The target was a gamma-glutamylcyclotransferase family protein from Photobacterium.

Target sequence: MKVFVYGTLREGEANAGFLKGAVKLGKERLAEGYMLYSLGTYPGAITSPDGGPLWGEVYQINACILQALDWLEEYPVEYDRVEISTSYGKAWIYLYNPSVSNLPVIESGDWCQRID

Starting binder, a nanobody numbered sequentially along its chain: QVQLQESGGGLVQAGGSLRLSCAASGSIFSIMVFGWYRQAPGKQRELLASIRPKGRTIYADSVKDRFTISRDNAKNTVYLQINSLKPEDTAVYYCNSEEFTELGDIEEYWGQGTQVTVSS

Predicted complex (target, then binder):
């Protein structure tokens, strides 16, 4: 099974350690249909018909790593997950459930290009 | 084996502030949930604040406007800033941590506690 990660799980980011032992398949850009928001130290993405690109990375994972990611993401309450198509095959993505109405937009769709 | 060591307690006058520290060792700090608890004499231990690996924080209603939990991954240290202290805040303050294991279990660890005493 695979996961597409776009936030603190990305290589070099604070929670990348949750993917220790997983195989990074590569970078991936989802072309459109996403809005990326900042929650300060971490992001949340939602789907939106007018949304732009979302930049991330795809990893090959096992059931144990998926369980740890579900715990990190407080699934299904804080984030829910769905399968999407990527250049590396089908992958899970964690999408933010709470309201985004008062959150700053990361307009590039790339958490790693954010200005701190 | 995770070990937690609290510091920063002591005697303080009402209205004052303290910063409690919890130094962690023996595991990957960045993937742990940390919490601060306190226990006053004759009372049950109560959760005050927790901070998750992503930085999301939770506070007890009784302290949410006076206490702040934070973490410094570079120093493997969790902090509790306790402001506007009142005599009823007198207690032993405990650091707690939880980690998700490779076997799918949650392991829990406790520090030895640090005394905070608030005089009027």
């Amino acid at each position: 099974m695979k996961v597409f990660v776009y936030g603190t799980l990305r290589e070099g980011e604070a929670n990348a350690g949750f993917l220790k032992g997983a195989v990074k398949l590569g970078k991936e850009r989802l072309a459109e249909g996403y809005m990326l928001y900042s929650l300060g130290t971490y992001p949340g993405a939602i789907t939106s018909p007018d949304g732009g690109p979302l930049w991330g990375e795809v990893y090959q994972i096992n059931a144990c790593i998926l369980q740890a990611l579900d715990w990190l993401e407080e699934y299904p309450v804080e984030y829910d997950r769905v399968e999407i198509s990527t250049s590396y095959g089908k992958a899970w993505i964690y999408l933010y459930n709470p309201s985004v109405s008062n959150l700053p937009v990361i307009e590039s769709g790339d958490w790693c290009q954010r200005i701190d | 084996q995770v070990q937690l060591q609290e510091s920063g307690g002591g005697l303080v006058q009402a209205g004052g502030s303290l910063r409690l520290s919890c130094a962690a060792s023996g595991s990957i700090f960045s993937i742990m949930v940390f919490g601060w608890y306190r226990q006053a004499p004759g009372k049950q231990r109560e959760l005050l604040a927790s901070i998750r690996p992503k930085g999301r924080t939770i506070y007890a209603d009784s302290v949410k406007d006076r206490f702040t939990i934070s973490r410094d991954n570079a120093k493997n240290t969790v902090y509790l800033q306790i402001n506007s202290l009142k005599p009823e805040d007198t207690a032993v303050y405990y650091c707690n941590s939880e980690e998700f294991t490779e076997l799918g279990d949650i392991e829990e660890y406790w520090g030895q506690g640090t005394q905070v005493t608030v005089s009027s």

All structures were computer models, and effects on binding were predicted from them rather than measured.

Round 1 changed binder phenylalanine 100 to isoleucine and glycine 104 to tyrosine, both in CDR3. Phe100 had rested against target Gln67, Ala68 and Trp71, while Gly104 had only grazed Gln67. The pair produced tighter predicted binding and became the reference. Ile100 made little contact, but Tyr104 hydrogen-bonded to the target backbone at Phe18 and Gly21 and covered Gly21, Cys64, Ile65 and Ala68. CDR1 also gained contacts. The added ring plausibly filled a largely nonpolar patch, although the mutations were not tested separately.

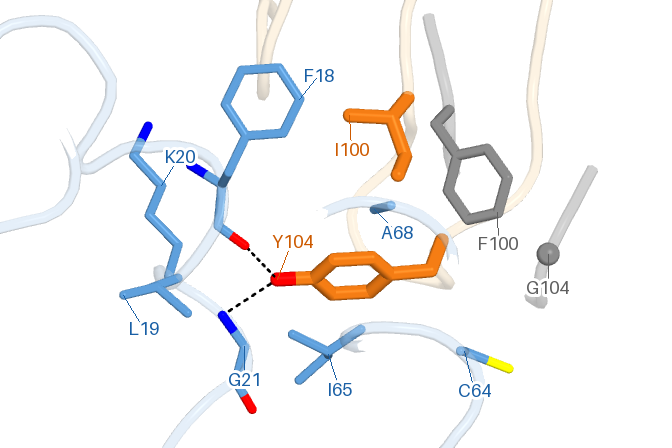
Glycine 104 to tyrosine and phenylalanine 100 to isoleucine in the new pose, with old side chains gray, new ones orange, and target residues including Phe18, Gly21 and Ala68 blue. In every panel, a dashed line is a polar contact in that particular model; some don't hold up in repeat predictions, and the text doesn't count them.

Round 2 changed arginine 56 to asparagine in CDR2 and tyrosine 104 to leucine. Arg56 had formed salt bridges with target Glu74 and Glu78, and Tyr104 had held the patch just described. In predicted binding, the variant was far inferior to the reference. It could not be placed reliably on the target, so its contacts were unknown. Losing the charge, the hydroxyl-bearing ring or both may have been responsible.

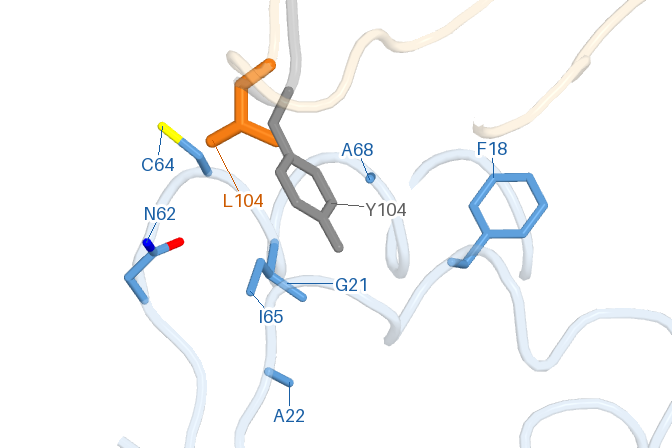
Tyrosine 104 to leucine, overlaid on the earlier pose beside target Phe18, Gly21, Cys64 and Ile65.

Round 3 changed methionine 32 to valine in CDR1 and arginine 56 to tyrosine. Met32 had touched target Phe18 and Trp71, and Arg56 the two target glutamates. Relative to the reference, computed binding deteriorated sharply. Again no dependable pose emerged. Neutral tyrosine could not replace the salt bridges, a possible cause, though shortening residue 32 may also have mattered.

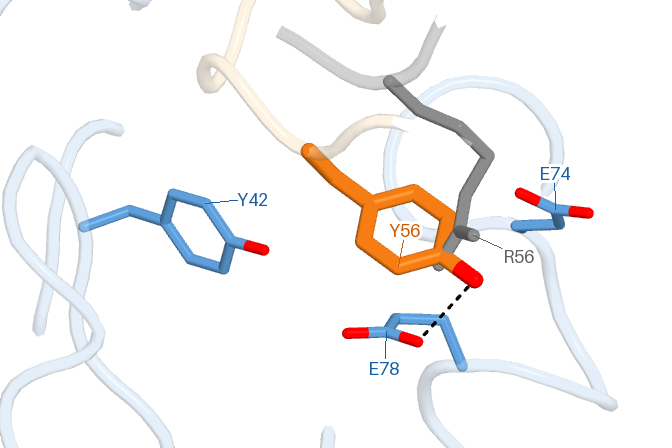
Arginine 56 to tyrosine, with target Tyr42, Glu74 and Glu78.

Round 4 changed isoleucine 31 to tyrosine in CDR1, where Ile31 had brushed target Phe18. The mutation produced essentially unaltered predicted binding and was not retained. Tyr31 lay against target Gly17 and Phe18 and hydrogen-bonded to the Gly17 backbone. Further contacts appeared elsewhere, but binder Phe29 and Ser30 lost theirs, so gains and losses may have cancelled.

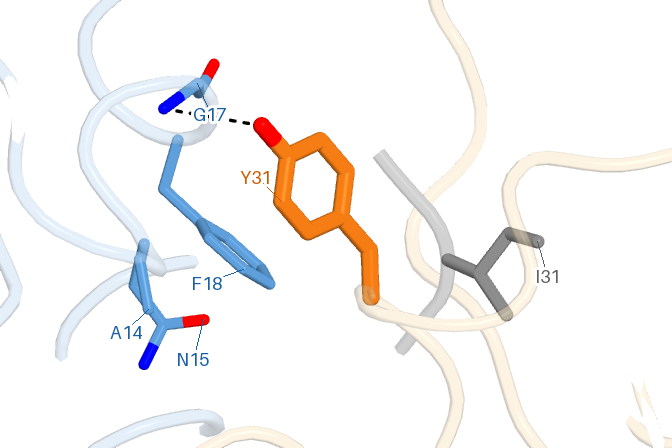
Isoleucine 31 to tyrosine, with target Ala14, Asn15, Gly17 and Phe18.

Round 5 changed valine 33 to leucine, at a CDR1 position that had packed against target Trp71. In modelled binding, this left the binder about on par with the reference, and valine was kept. Leu33 made no consistent target contact, suggesting that this particular contact with Trp71 contributed little.

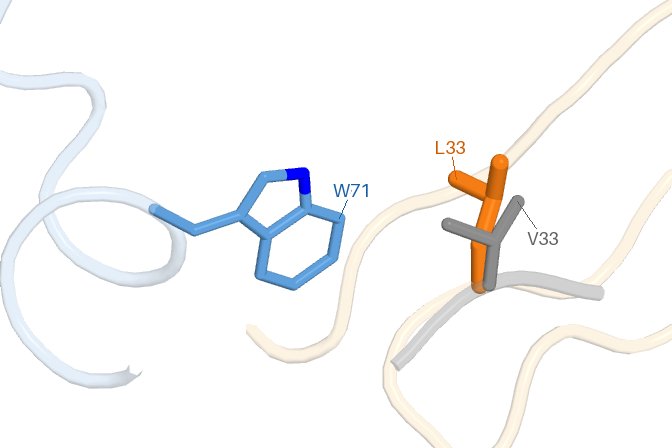
Valine 33 to leucine, with target Trp71.

Round 6 changed lysine 54 to valine and arginine 56 to valine in CDR2. Lys54 had lain against target Tyr42 and Leu72 and paired with Glu73, while Arg56 had paired with Glu74 and Glu78. Against the reference, predicted binding fell steeply. The model gave no trustworthy arrangement of the complex. Two short, neutral side chains were probably a poor match for this acidic surface.

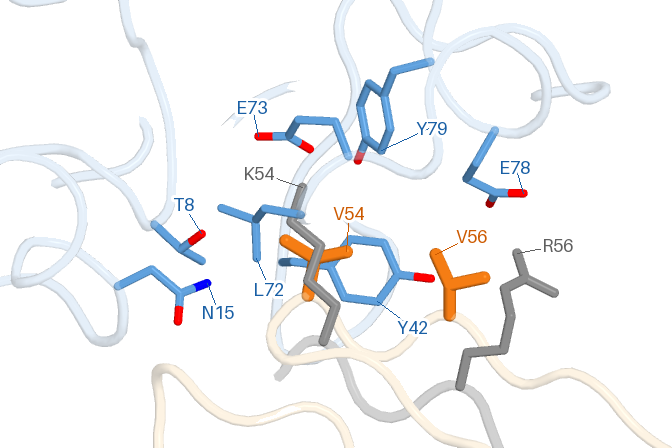
Lysine 54 to valine and arginine 56 to valine, with target Tyr42, Leu72, Glu73 and Glu78.

Round 7 changed isoleucine 58 to lysine, at a CDR2 position without persistent target contact. The mutation produced tighter computed binding and joined the reference. Lys58 had no stable partner either, and binder Ser30 lost its contacts, so the contacts did not explain the gain. Longer-range attraction to the acidic target was one possibility.

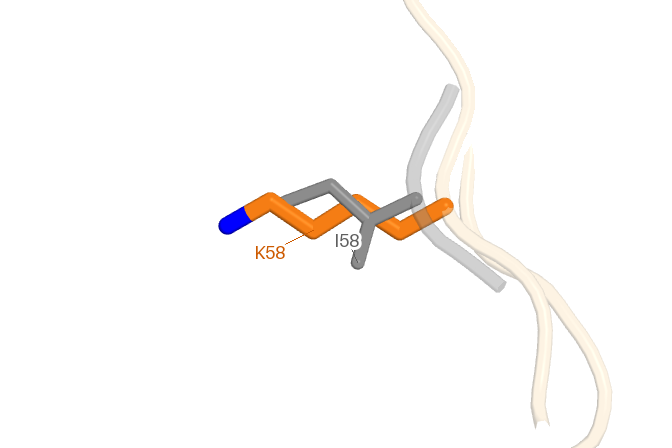
Isoleucine 58 to lysine, with no target residue near enough to draw.

Round 8 changed isoleucine 31 to tyrosine and, in CDR2, proline 53 to valine. Ile31 had grazed target Phe18, and Pro53 had sat against Phe18, Trp71 and Leu72. The pair made the binder superior to the reference in predicted binding, and both were carried forward. Val53 kept the proline's partners, while Tyr31 hydrogen-bonded to the target backbone at Ala14 as well as Gly17. Binder Glu98 and Ile100 gained contacts with target Trp71, although binder Phe29 and Met32 lost others. Since Tyr31 alone had been neutral in an earlier background, the benefit may have come from Val53 or from the combination.

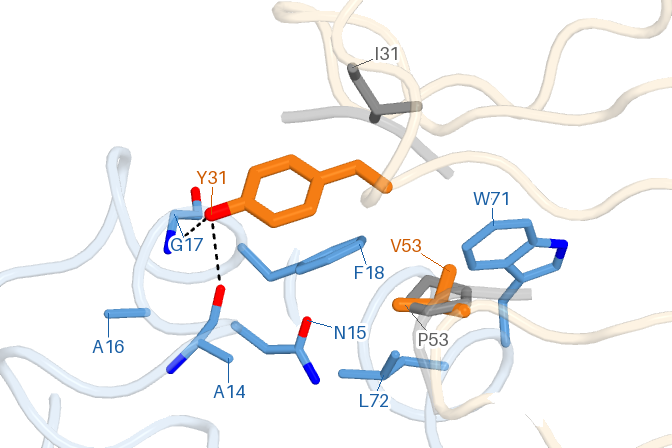
Proline 53 to valine and isoleucine 31 to tyrosine, with target Ala14, Gly17, Phe18, Trp71 and Leu72.

Round 9 changed tyrosine 31 to threonine and, in CDR3, glutamate 98 to methionine. Tyr31 had hydrogen-bonded to target Ala14 and Gly17, and Glu98 to Trp71. Relative to the reference, modelled binding deteriorated greatly. Both new residues merely skimmed target Trp71, and binder Val53 lost contact with Phe18. Threonine was probably too short to reach the same backbone groups, and methionine was a poor hydrogen-bonding partner; either could have contributed.

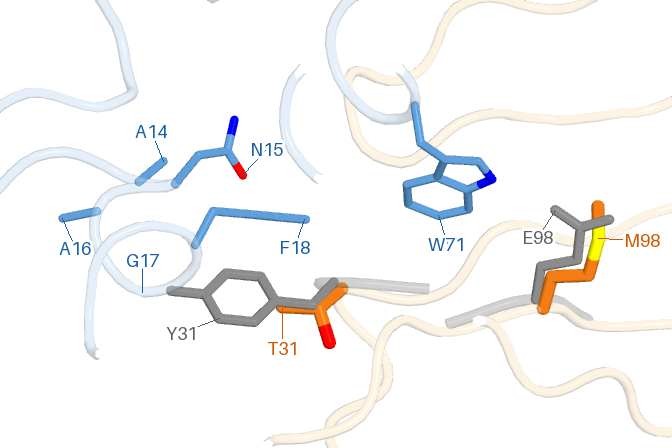
Tyrosine 31 to threonine and glutamate 98 to methionine, with target Ala14, Gly17, Phe18 and Trp71.

Round 10 changed isoleucine 106 to leucine in CDR3, where Ile106 had leaned on target Trp71. This produced tighter predicted binding and was adopted. Leu106 touched the same tryptophan, while binder Tyr31 gained target Asn15 and binder Val53 lost target Phe18. Leucine's different branching may have fitted the indole ring better, but the contacts gave no clear explanation.

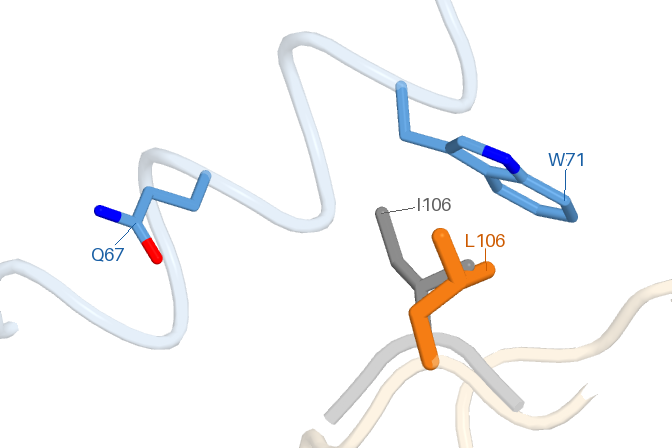
Isoleucine 106 to leucine, with target Gln67 and Trp71.

Round 11 changed leucine 103 to glutamate and aspartate 105 to glutamate, at CDR3 positions that had not consistently met the target. In expected binding, the variant was roughly level with the reference and was set aside. Neither glutamate found a lasting partner, which probably explained the tolerance.

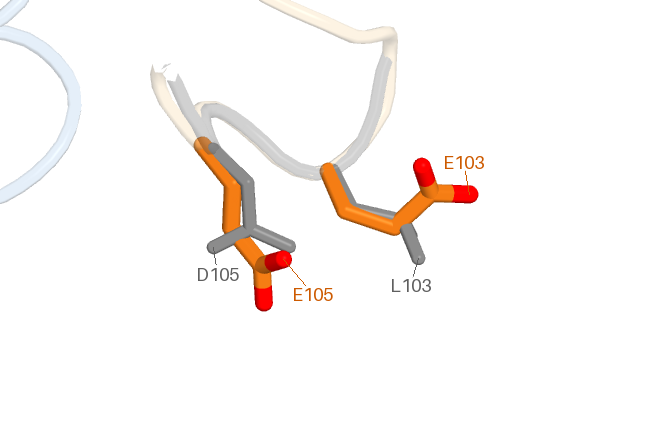
Leucine 103 to glutamate and aspartate 105 to glutamate, with no target residue within drawing range.

Round 12 changed arginine 52 to asparagine in CDR2 and tyrosine 104 to glutamine. Arg52 had formed a salt bridge with target Glu74 and a hydrogen bond to the Trp71 backbone; Tyr104 had retained its round 1 contacts. Compared with the reference, predicted binding worsened markedly. Asn52 made only a hydrogen bond to target Glu74, and Gln104 touched only Cys64. These neutral amides apparently reproduced neither arginine's charge pairing nor tyrosine's broad packing, though their shares of the loss were unresolved.

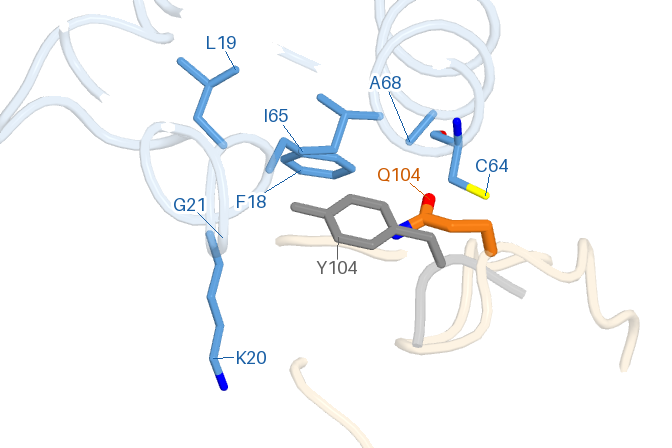
Tyrosine 104 to glutamine, with target Phe18, Gly21, Cys64, Ile65 and Ala68.

Round 13 changed threonine 101 to aspartate and glutamate 102 to aspartate in CDR3. Thr101 had lacked a regular partner, whereas Glu102 had paired with target Lys20. The mutations produced much the same computed binding and were not kept. Asp101 stayed unengaged and Asp102 preserved the salt bridge, suggesting that either acid could reach the lysine.

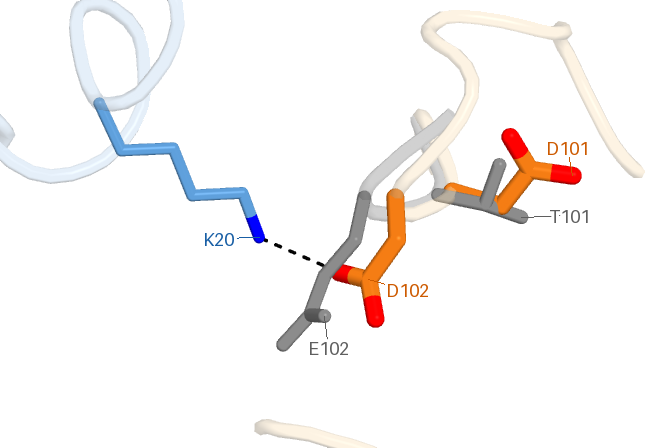
Glutamate 102 to aspartate and threonine 101 to aspartate, with target Lys20.

Round 14 changed methionine 32 to leucine and aspartate 105 to glutamate. Neither binder residue had sustained target contact in the reference. In predicted binding, the variant was comparable to the reference, which stood. The replacements also stayed clear of the target, as might be expected for conservative changes outside the interface.

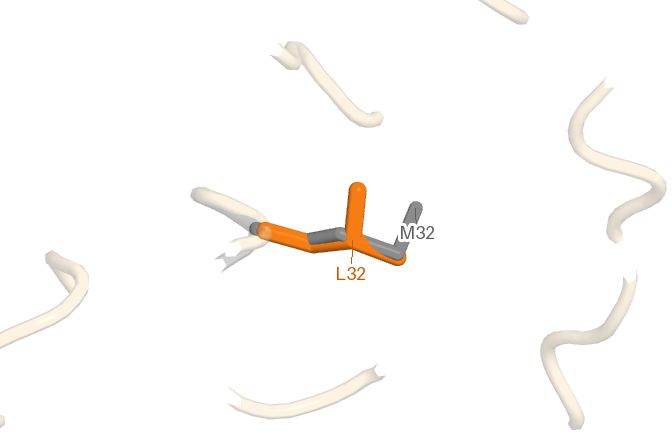
Methionine 32 to leucine, with no target residue close enough to show.

Round 15 changed arginine 52 to threonine and lysine 54 to tryptophan. The old residues had formed salt bridges with target Glu74 and Glu73, respectively. Relative to the reference, modelled binding declined severely. Thr52 scarcely reached Glu74, while Trp54 lay against target Thr8, Tyr42 and Leu72 and hydrogen-bonded to the Leu72 backbone. Binder Tyr31 also lost both hydrogen bonds. The new packing presumably could not compensate for these bonds and the two charge pairs.

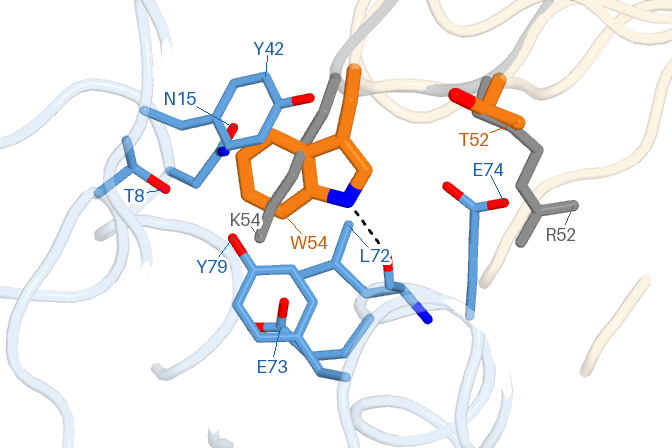
Lysine 54 to tryptophan and arginine 52 to threonine, with target Thr8, Tyr42, Leu72, Glu73 and Glu74.

Round 16 changed tyrosine 104 to lysine. Tyr104 had hydrogen-bonded to target Phe18 and Gly21 and covered Cys64, Ile65 and Ala68. The mutation produced weaker predicted binding and was dropped. Lys104 contacted only target Cys64. This single change supported a contribution from the tyrosine itself, whose ring and hydroxyl probably suited the patch better than a flexible, charged chain.

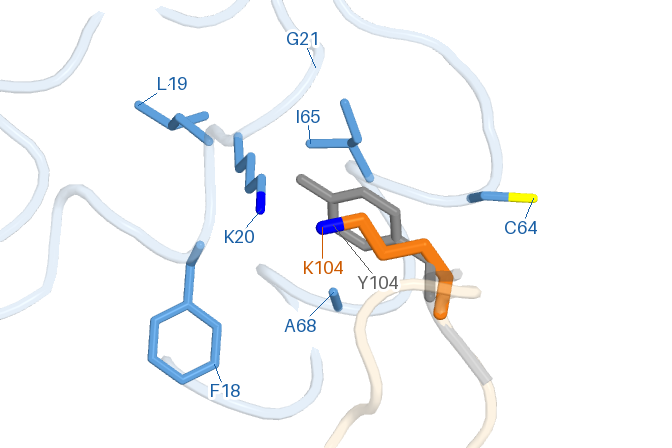
Tyrosine 104 to lysine, with target Phe18, Gly21, Cys64, Ile65 and Ala68.

The best design was the reference established in round 10, carrying the new residues Tyr31, Val53, Lys58, Ile100, Tyr104 and Leu106. Its interface was modelled with confidence, and its predicted binding was far better than that of the starting binder.

Final sequence: QVQLQESGGGLVQAGGSLRLSCAASGSIFSYMVFGWYRQAPGKQRELLASIRVKGRTKYADSVKDRFTISRDNAKNTVYLQINSLKPEDTAVYYCNSEEITELYDLEEYWGQGTQVTVSS

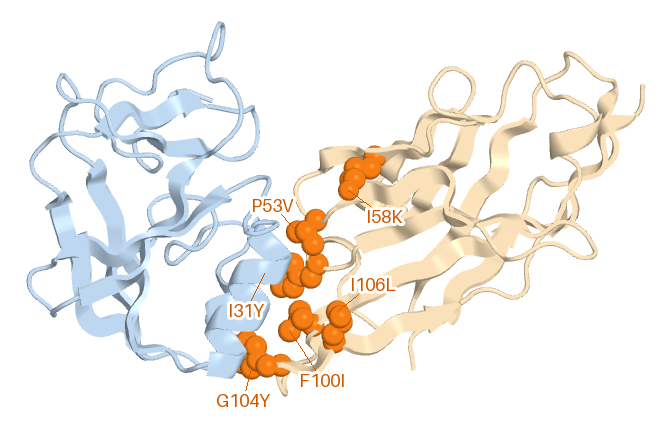
The final complex, with the target pale blue, the binder pale orange and side chains that differ from the start as orange spheres.

Overall, the predictions favored long, positively charged side chains at binder positions 52, 54 and 56, facing target Glu73, Glu74 and Glu78. They favored tyrosines at binder positions 104 and 31, the latter alongside Val53, combining packing with hydrogen bonds to the target backbone between Ala14 and Gly21. Aliphatic binder residues at 53, 100 and 106 surrounded target Trp71, and either acid at 102 paired with target Lys20. Lysine was preferred to isoleucine at binder position 58 without any stable contact, while the changes tried at 33, 101, 103 and 105 made little difference. The predictions argued against replacing either tyrosine with the nonaromatic residues tried, and against neutralizing positions 52, 54 or 56, although those charges were only ever removed in double mutants.